# Antibody Fv variants against an Aureispira FeoA-like protein

The target was the ferrous iron transporter FeoA-like domain-containing protein from Aureispira.

Target sequence: MVLTDLNVGEKAIIENFNNPQVELVMTDMGCPLGTTIELYHKTLSNGPISIKTASGNLLAIRSNEAKNLTIRKQ

Starting Fv, each chain numbered sequentially: VH: EVQLVESGGGLIQPGGSLRLSCAASGLTLSRNSMHWVRQAPGKGLEWVSVLLSSGITVYADSVKGRFTISRNNSKNTLYLQMNSLRAEDTAIYYCARGRNAALSSWGQGTLVTVSS VL: DIQMTQSPSSVSASVGDRVTITCRASQGDPELFAWYQQKPGKAPQLLIYAASNLQSGVPPRFSGSGSGTDFTLTITSLQPEDFASYYCQQLNPYAKQTFGGGTKVEIK

Co-folded model of the target and the binder:
């Protein structure tokens, strides 16, 4: 499943990035492969998604970037 | 504190090979995007390559097929293998760590001179 | 690939002057845009990321802005330590980086 499929309050592990630019951006934000994330806020459609990292930081992710994160729900 | 220290620069003839090293402390290479950037004497900055945490590599067109970026995780060291060197590869080579889609930490650089 | 045009290539200015440097990118993304300072004989240092966010330790006289394809770096009161070269940079769609050609700021 991809990050846009996750519901608010659900946790997941990042399994793959489908795009090298997205991997670079997410890694630079502290979310490399194998990172556990929690969906914090989700807009109705095509808007930004907020995730919470294990350290408690909030990150905003654009919808097109979120579609490129393959995740495994916990 | 993040520290990046490049080494392995020197004088080499055209067609030769050289391997640069970047020893890192204060970060784990396998969890970061790591870059090489070069600067020819008196010129501007030119991005060379990135190694992503997944192991995916991307290269500037000017070096693709000749240069290889890699790392040794147990030594926390980044490498740039440079083959088929040309005079236009003469530059100071910097390693850099990515953060926020920018290059947040830089080493001091190592000089590579390609001259007959 | 993104084409990046940085101007001016050099500027002569006095201490206390306002200096503005511009970059035009063929494809602009403020979230992926950065500015660097390089003092003579030293490695570059990050000044600004995401077009307008100051890197930790950067004095507030530096500011960045930009929208669309046009980005600016402004030094509102030039200091002696600001004599350096300045570079813009943007992350490209294929995880490549593009730097501007640079601007050398010199004392008048």
């Amino acid at each position: 499943m991809v990050l846009t499929d996750l519901n608010v309050g659900e946790k997941a592990i990042i399994e793959n990035f489908n795009n090298p630019q997205v991997e670079l951006v997410m890694t630079d934000m502290g979310c490399p492969l194998g990172t556990t994330i929690e969906l914090y806020h989700k807009t109705l459609s095509n808007g930004p998604i907020s995730i919470k990292t294990a350290s408690g930081n909030l990150l905003a992710i654009r919808s097109n970037e979120a579609k490129n994160l393959t995740i495994r729900k916990q | 504190e993040v520290q990046l220290v490049e080494s392995g620069g020197g004088l080499i003839q055209p067609g030769g090979s050289l391997r640069l090293s970047c020893a890192a402390s204060g970060l784990t290479l396998s969890r970061n995007s790591m870059h090489w950037v070069r600067q020819a004497p008196g010129k501007g900055l030119e991005w060379v390559s990135v190694l992503l945490s997944s192991g995916i590599t991307v290269y500037a067109d000017s070096v693709k097929g000749r240069f290889t970026i890699s790392r040794n995780n147990s030594k926390n060291t980044l490498y740039l293998q440079m083959n088929s060197l040309r005079a236009e590869d003469t530059a100071i080579y910097y390693c850099a760590r990515g953060r926020n889609a920018a290059l947040s930490s830089w080493g001091q650089g190592t000089l590579v001179t390609v001259s007959s | 690939d993104i084409q990046m045009t940085q101007s001016p290539s050099s500027v002569s200015a006095s201490v206390g002057d306002r200096v503005t440097i511009t970059c035009r990118a063929s494809q602009g993304d403020p979230e992926l845009f950065a500015w660097y300072q390089q003092k003579p004989g030293k490695a570059p240092q990050l000044l600004i990321y995401a077009a307008s966010n100051l890197q930790s330790g950067v004095p507030p006289r530096f500011s960045g802005s930009g929208s669309g394809t046009d980005f600016t770096l402004t030094i509102t009161s030039l200091q002696p330590e600001d004599f350096a070269s300045y570079y813009c940079q943007q992350l490209n769609p294929y995880a490549k980086q593009t730097f501007g050609g640079g601007t050398k700021v010199e004392i008048k």

All structures and binding effects here are model predictions, and experiments might show something different.

## Variant 1: heavy-chain Ile56Leu + light-chain Ala95Ser

Heavy-chain Ile56, in CDR-H2, grazed target Glu23, while light-chain Ala95, in CDR-L3, packed against target Pro20. Computed binding went down, so the starting design remained the baseline.

Leu56 reached Pro20, but Ser95 held no steady contact. Heavy-chain Arg99 also lost its backbone hydrogen bond to target Asp28, and light-chain Leu91 its packing on target Gln21. These losses probably outweighed the gain.

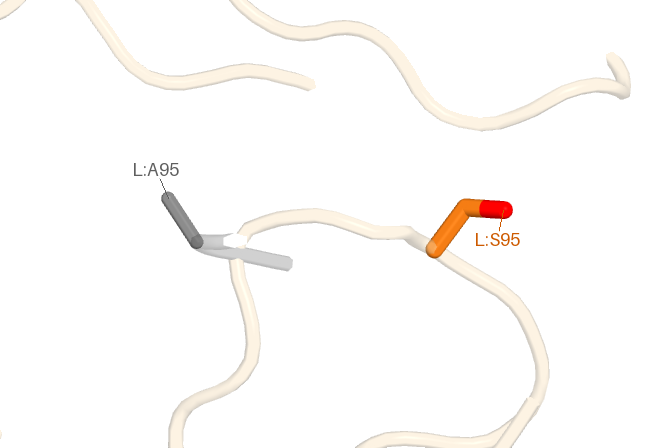
Light-chain Ala95Ser, with the old binder overlaid on the new pose, the old side chain gray and the new orange; target residues, blue in close-ups, are too distant to appear. Throughout, dashed lines are the polar contacts of just the one model drawn; the text goes by what most predictions agree on, which may be fewer bonds.

## Variant 2: heavy-chain Ser33Gly + Gly98Pro

Ser33, in CDR-H1, hydrogen-bonded to target Asp28, which Gly98 in CDR-H3 only brushed. The pair was computed to be strongly unfavorable.

No reliable pose emerged. Glycine removed the hydroxyl that bound Asp28, and proline may have distorted the loop; either could have been responsible.

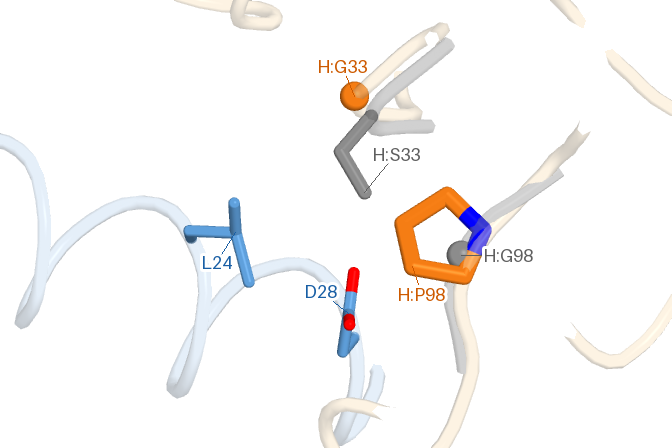
Heavy-chain Ser33Gly + Gly98Pro, overlaid on the baseline pose, with target Leu24 and Asp28.

## Variant 3: heavy-chain Ala102Tyr

Ala102, in CDR-H3, made only marginal contact with target Asp28. Tyrosine here was predicted to impair binding severely.

The complex could not be modelled with confidence. So faint a contact did not explain the result, although the large ring may have disrupted the loop's own packing.

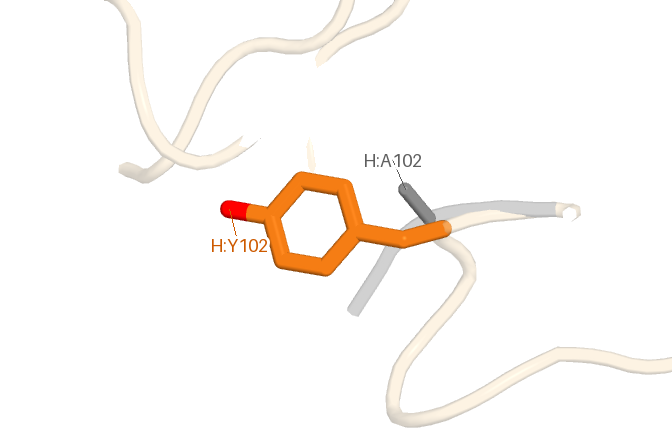
Heavy-chain Ala102Tyr, overlaid on the baseline pose, with no target residue near enough to draw.

## Variant 4: light-chain Glu31Asn + Gln97Ile

Glu31, in CDR-L1, lightly touched target Arg62, and Gln97, in CDR-L3, grazed target Leu24. Together the substitutions were predicted to diminish binding.

Neither new residue kept a steady contact. Two heavy-chain hydrogen bonds also disappeared, from Ser53 to target Glu23 and between the backbones of Asn100 and target Asp28, suggesting a shift in how the whole Fv sat.

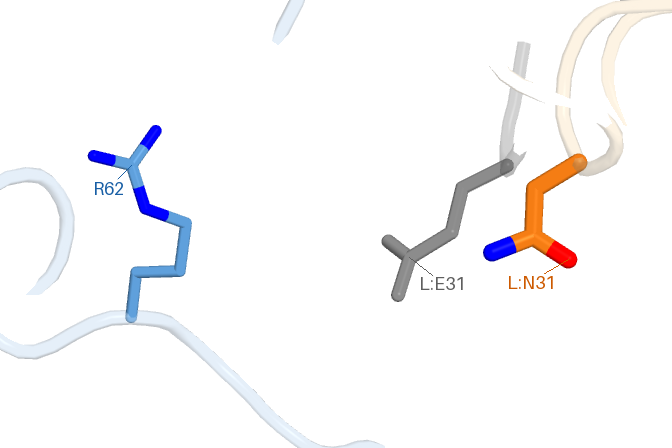
Light-chain Glu31Asn with target Arg62.

## Variant 5: heavy-chain Arg99Asp + light-chain Asp29Ser

The backbone of heavy-chain Arg99 hydrogen-bonded to target Asp28, and light-chain Asp29 formed a salt bridge with target Arg62. Computed binding went down sharply.

The variant had no dependable pose. Asp99 introduced negative charge near an acidic target residue, while Ser29 could not supply the salt bridge, so both were plausible causes.

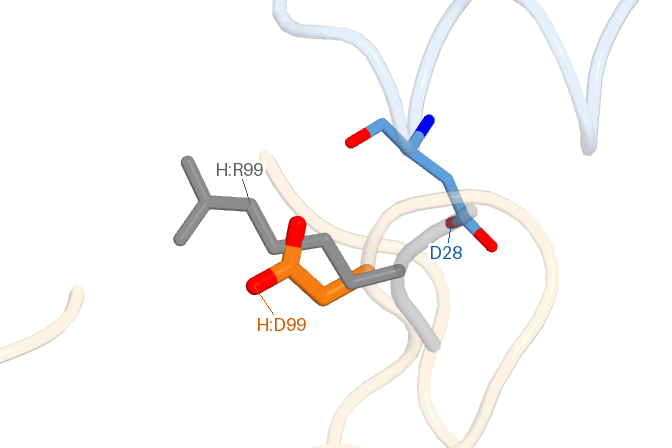
Heavy-chain Arg99Asp with target Asp28.

## Variant 6: heavy-chain Arg31Ser + Arg99Asp

Arg31, in CDR-H1, rested against target Pro32, and Arg99 bound target Asp28 through its backbone. This combination was computed to be highly unfavorable.

Its placement was uncertain. Removing two positive charges and adding a negative one probably suited this acidic surface poorly, although Arg99Asp was never tested alone.

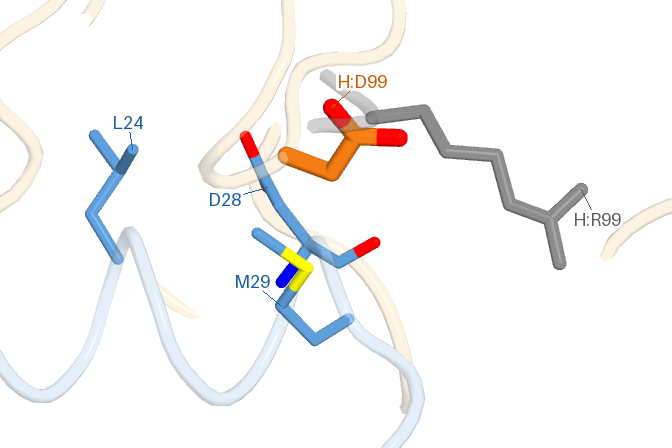
Heavy-chain Arg99Asp, overlaid on the baseline pose, with target Leu24, Asp28 and Met29.

## Variant 7: heavy-chain Leu52Gln

Leu52, in CDR-H2, packed against Pro20, Glu23 and Leu24 on a target helix. This single substitution was predicted to diminish binding greatly.

No convincing complex was found. Leucine probably shielded the nonpolar surfaces of Pro20 and Leu24, where a glutamine amide would shed water without finding good hydrogen-bond partners.

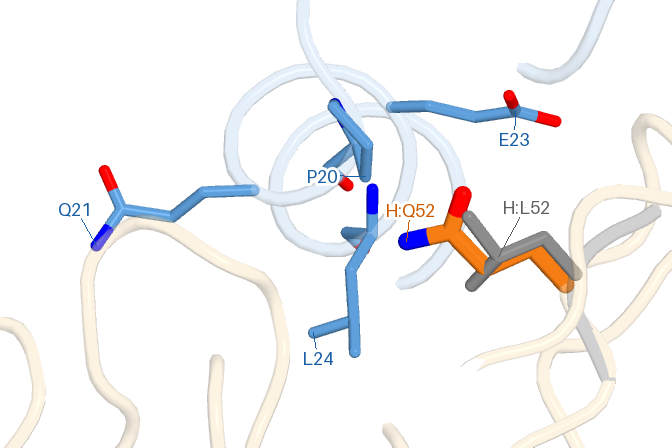
Heavy-chain Leu52Gln, overlaid on the baseline pose, with target Pro20, Gln21, Glu23 and Leu24.

## Variant 8: light-chain Leu91Pro + Gln97Phe

In CDR-L3, Leu91 lay against target Gln21 and Leu24, while Gln97 just reached Leu24. Computed binding went far down.

The pose was unresolved. Proline may have sacrificed leucine's packing and bent the loop, or phenylalanine may have crowded its neighbors.

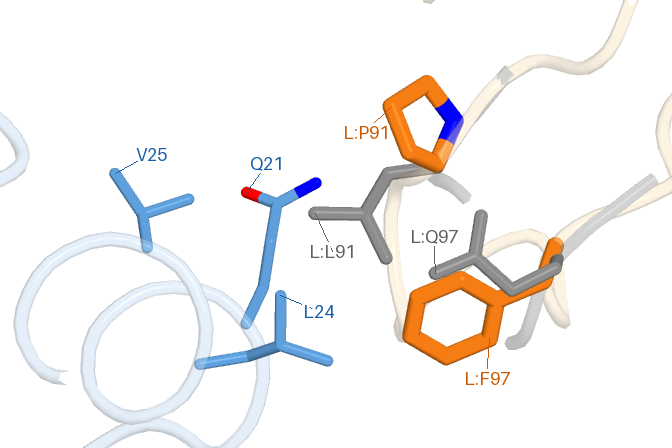
Light-chain Leu91Pro + Gln97Phe, overlaid on the baseline pose, with target Gln21, Leu24 and Val25.

## Variant 9: heavy-chain Gly98Arg + light-chain Pro93Asp

Heavy-chain Gly98 sat at the edge of target Asp28, and light-chain Pro93 skimmed target Gln21. The substitutions were predicted to impair binding substantially.

There was no trustworthy pose. Arginine complements aspartate in charge, but position 98 may have lacked room for it. Losing the proline could also have loosened CDR-L3.

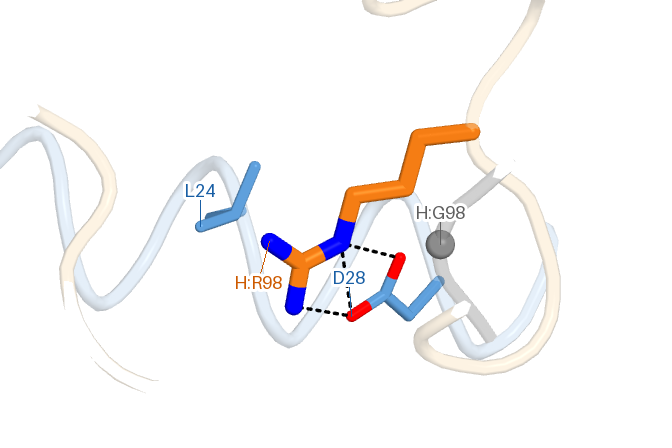
Heavy-chain Gly98Arg with target Leu24 and Asp28.

## Variant 10: heavy-chain Gly98Leu + Asn100Asp

Gly98 brushed target Asp28, and Asn100 shared a backbone-to-backbone hydrogen bond with it. The changes were computed to be very unfavorable.

The Fv could not be placed reliably. Asp100 may have repelled Asp28. Proline, arginine and leucine at position 98 had all accompanied large predicted losses, suggesting a need for glycine, though each came with a second substitution.

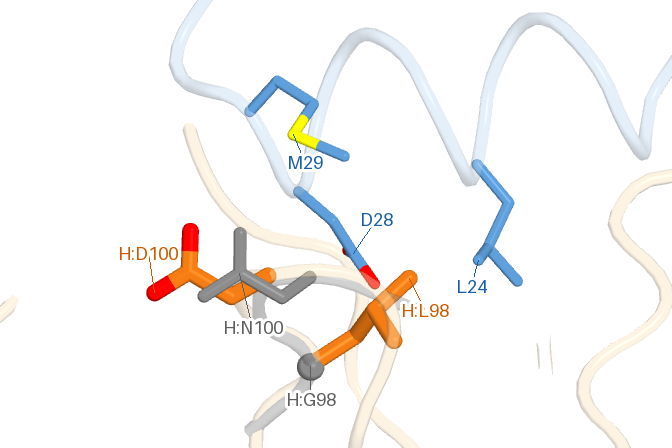
Heavy-chain Gly98Leu + Asn100Asp, overlaid on the baseline pose, with target Leu24, Asp28 and Met29.

## Variant 11: light-chain Glu31Gly + Ala95Ser

Glu31 made a faint contact with target Arg62, and Ala95 packed on target Pro20. Computed binding went down steeply.

No pose was well supported. As in variant 1, serine may have matched the nonpolar proline ring less well than alanine did, but glycine could also have made CDR-L1 too flexible.

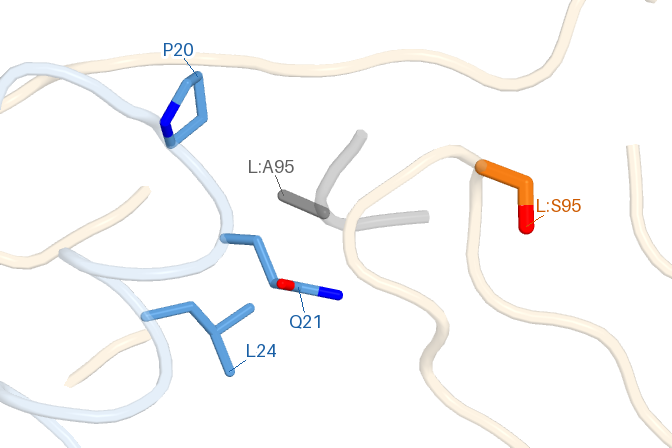
Light-chain Ala95Ser, overlaid on the baseline pose, with target Pro20, Gln21 and Leu24.

## Variant 12: heavy-chain Ala102Tyr + light-chain Leu32Tyr

Heavy-chain Ala102 grazed target Asp28, while light-chain Leu32 lightly touched target Gln21 and Val25. The two tyrosines were predicted to diminish binding severely.

The modelled arrangement was unreliable. Ala102Tyr had caused a large predicted loss alone, so little could be learned about Leu32Tyr.

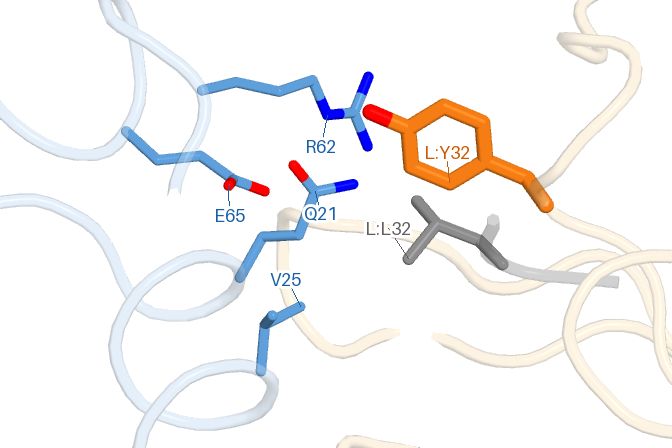
Light-chain Leu32Tyr, overlaid on the baseline pose, with target Gln21, Val25, Arg62 and Glu65.

## Variant 13: heavy-chain Ile56Arg

Ile56 had only a glancing contact with target Glu23. Arginine was predicted to improve binding, and this variant became the baseline.

Arg56 formed a salt bridge with Glu23, hydrogen-bonded to the backbone of target Phe17 and packed on target Pro20. Leucine had also reached Pro20, but arginine's charged tip added polar interactions. These apparently outweighed the loss of the hydrogen bond from heavy-chain Ser53 to Glu23.

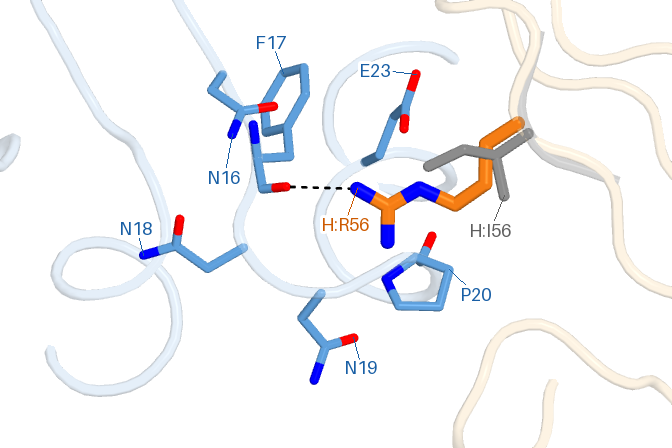
Heavy-chain Ile56Arg with target Asn16, Phe17, Asn18, Asn19, Pro20 and Glu23.

## Variant 14: light-chain Glu31Arg

In the new baseline, Glu31 formed a salt bridge with target Arg62. Reversing its charge left computed binding essentially unchanged, and the substitution was not kept.

Arg31 paired with target Glu65 instead, while lying close to the like charge of Arg62. The exchange of partners seems to have roughly balanced out.

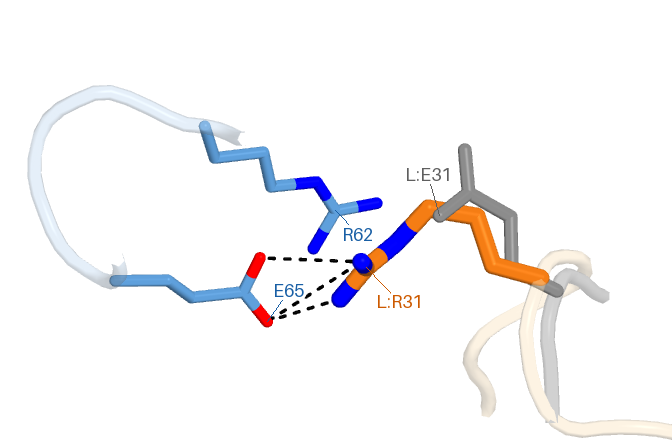
Light-chain Glu31Arg with target Arg62 and Glu65.

## Variant 15: heavy-chain Ala101Ile + light-chain Tyr94Ser

Heavy-chain Ala101 bound target Asp28 through a backbone hydrogen bond, and light-chain Tyr94 skimmed target Pro20 and Gln21. The pair was predicted to boost binding and joined Arg56 in the baseline.

Ile101 kept the hydrogen bond and added packing against target Val25 and Met29, a natural match for a branched hydrophobic side chain. Ser94 only brushed Pro20, while light-chain Asn92 gained a backbone hydrogen bond to Gln21. Either substitution could have contributed.

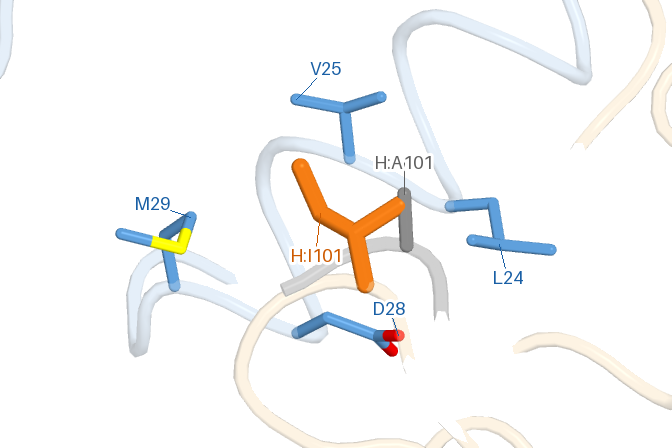
Heavy-chain Ala101Ile with target Leu24, Val25, Asp28 and Met29.

## Variant 16: light-chain Glu31Arg + Leu32Asn

Glu31 now had no steady target contact, and Leu32 grazed target Gln21 and Val25. Computed binding went up, and both substitutions were carried forward.

Arg31 packed on target Val25 and Arg62 and formed a salt bridge with target Glu65, despite Arg62's nearby positive charge. Asn32 just touched Gln21, and light-chain Asn92 lost its backbone hydrogen bond. Glu31Arg alone had been neutral earlier, so the gain may have depended on Asn32 or on the altered baseline.

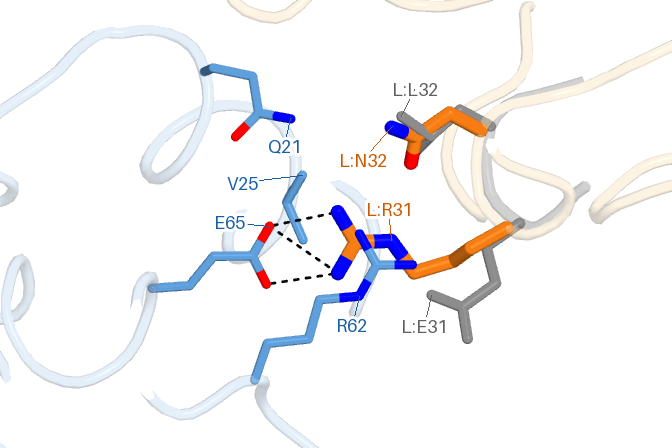
Light-chain Glu31Arg + Leu32Asn with target Gln21, Val25, Arg62 and Glu65.

## The final design

Variant 16 was the best overall, with a confidently modelled interface and far better predicted binding than the start. It carried heavy-chain Ile56Arg + Ala101Ile and light-chain Glu31Arg + Leu32Asn + Tyr94Ser.

Final sequences: VH: EVQLVESGGGLIQPGGSLRLSCAASGLTLSRNSMHWVRQAPGKGLEWVSVLLSSGRTVYADSVKGRFTISRNNSKNTLYLQMNSLRAEDTAIYYCARGRNIALSSWGQGTLVTVSS VL: DIQMTQSPSSVSASVGDRVTITCRASQGDPRNFAWYQQKPGKAPQLLIYAASNLQSGVPPRFSGSGSGTDFTLTITSLQPEDFASYYCQQLNPSAKQTFGGGTKVEIK

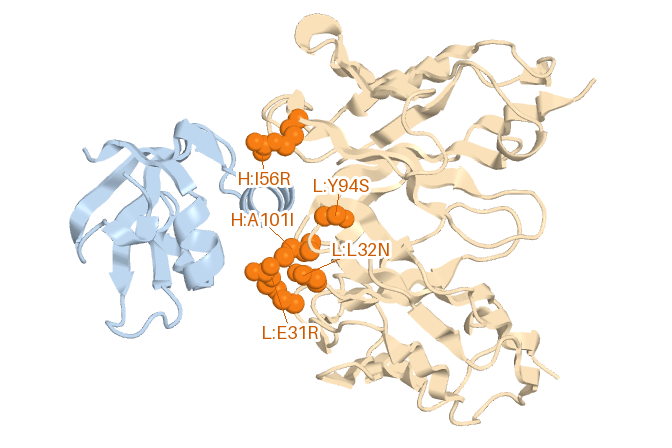
The final complex, with the target pale blue, the binder pale orange and the substituted side chains as orange spheres.

## What the predictions favored

The interface centered on the target's helical residues from Pro20 to Met29. The predictions favored nonpolar partners along this stretch: heavy-chain Leu52 on Pro20 and Leu24, heavy-chain Ile101 on Val25 and Met29, and light-chain Leu91 and Ala95 around Pro20, Gln21 and Leu24.

The acidic target residues called for hydrogen-bond donors and positive charge. Glu23 was served by heavy-chain Ser53, Ser54 and Arg56, the last being the only gain isolated to one substitution. Asp28 was held by heavy-chain Ser33 and the backbone at positions 100 and 101. At the edges, heavy-chain Arg31 packed on target Pro32, while light-chain Asp29 and Arg31 paired with target Arg62 and Glu65, respectively.

The clearest changes to avoid were glutamine at heavy-chain 52 and tyrosine at heavy-chain 102. On evidence from paired substitutions only, the predictions also disfavored aspartate at heavy-chain 99 or 100, replacing heavy-chain Gly98, serine at light-chain 95, and proline or large hydrophobic residues at light-chain 91 and 97, respectively.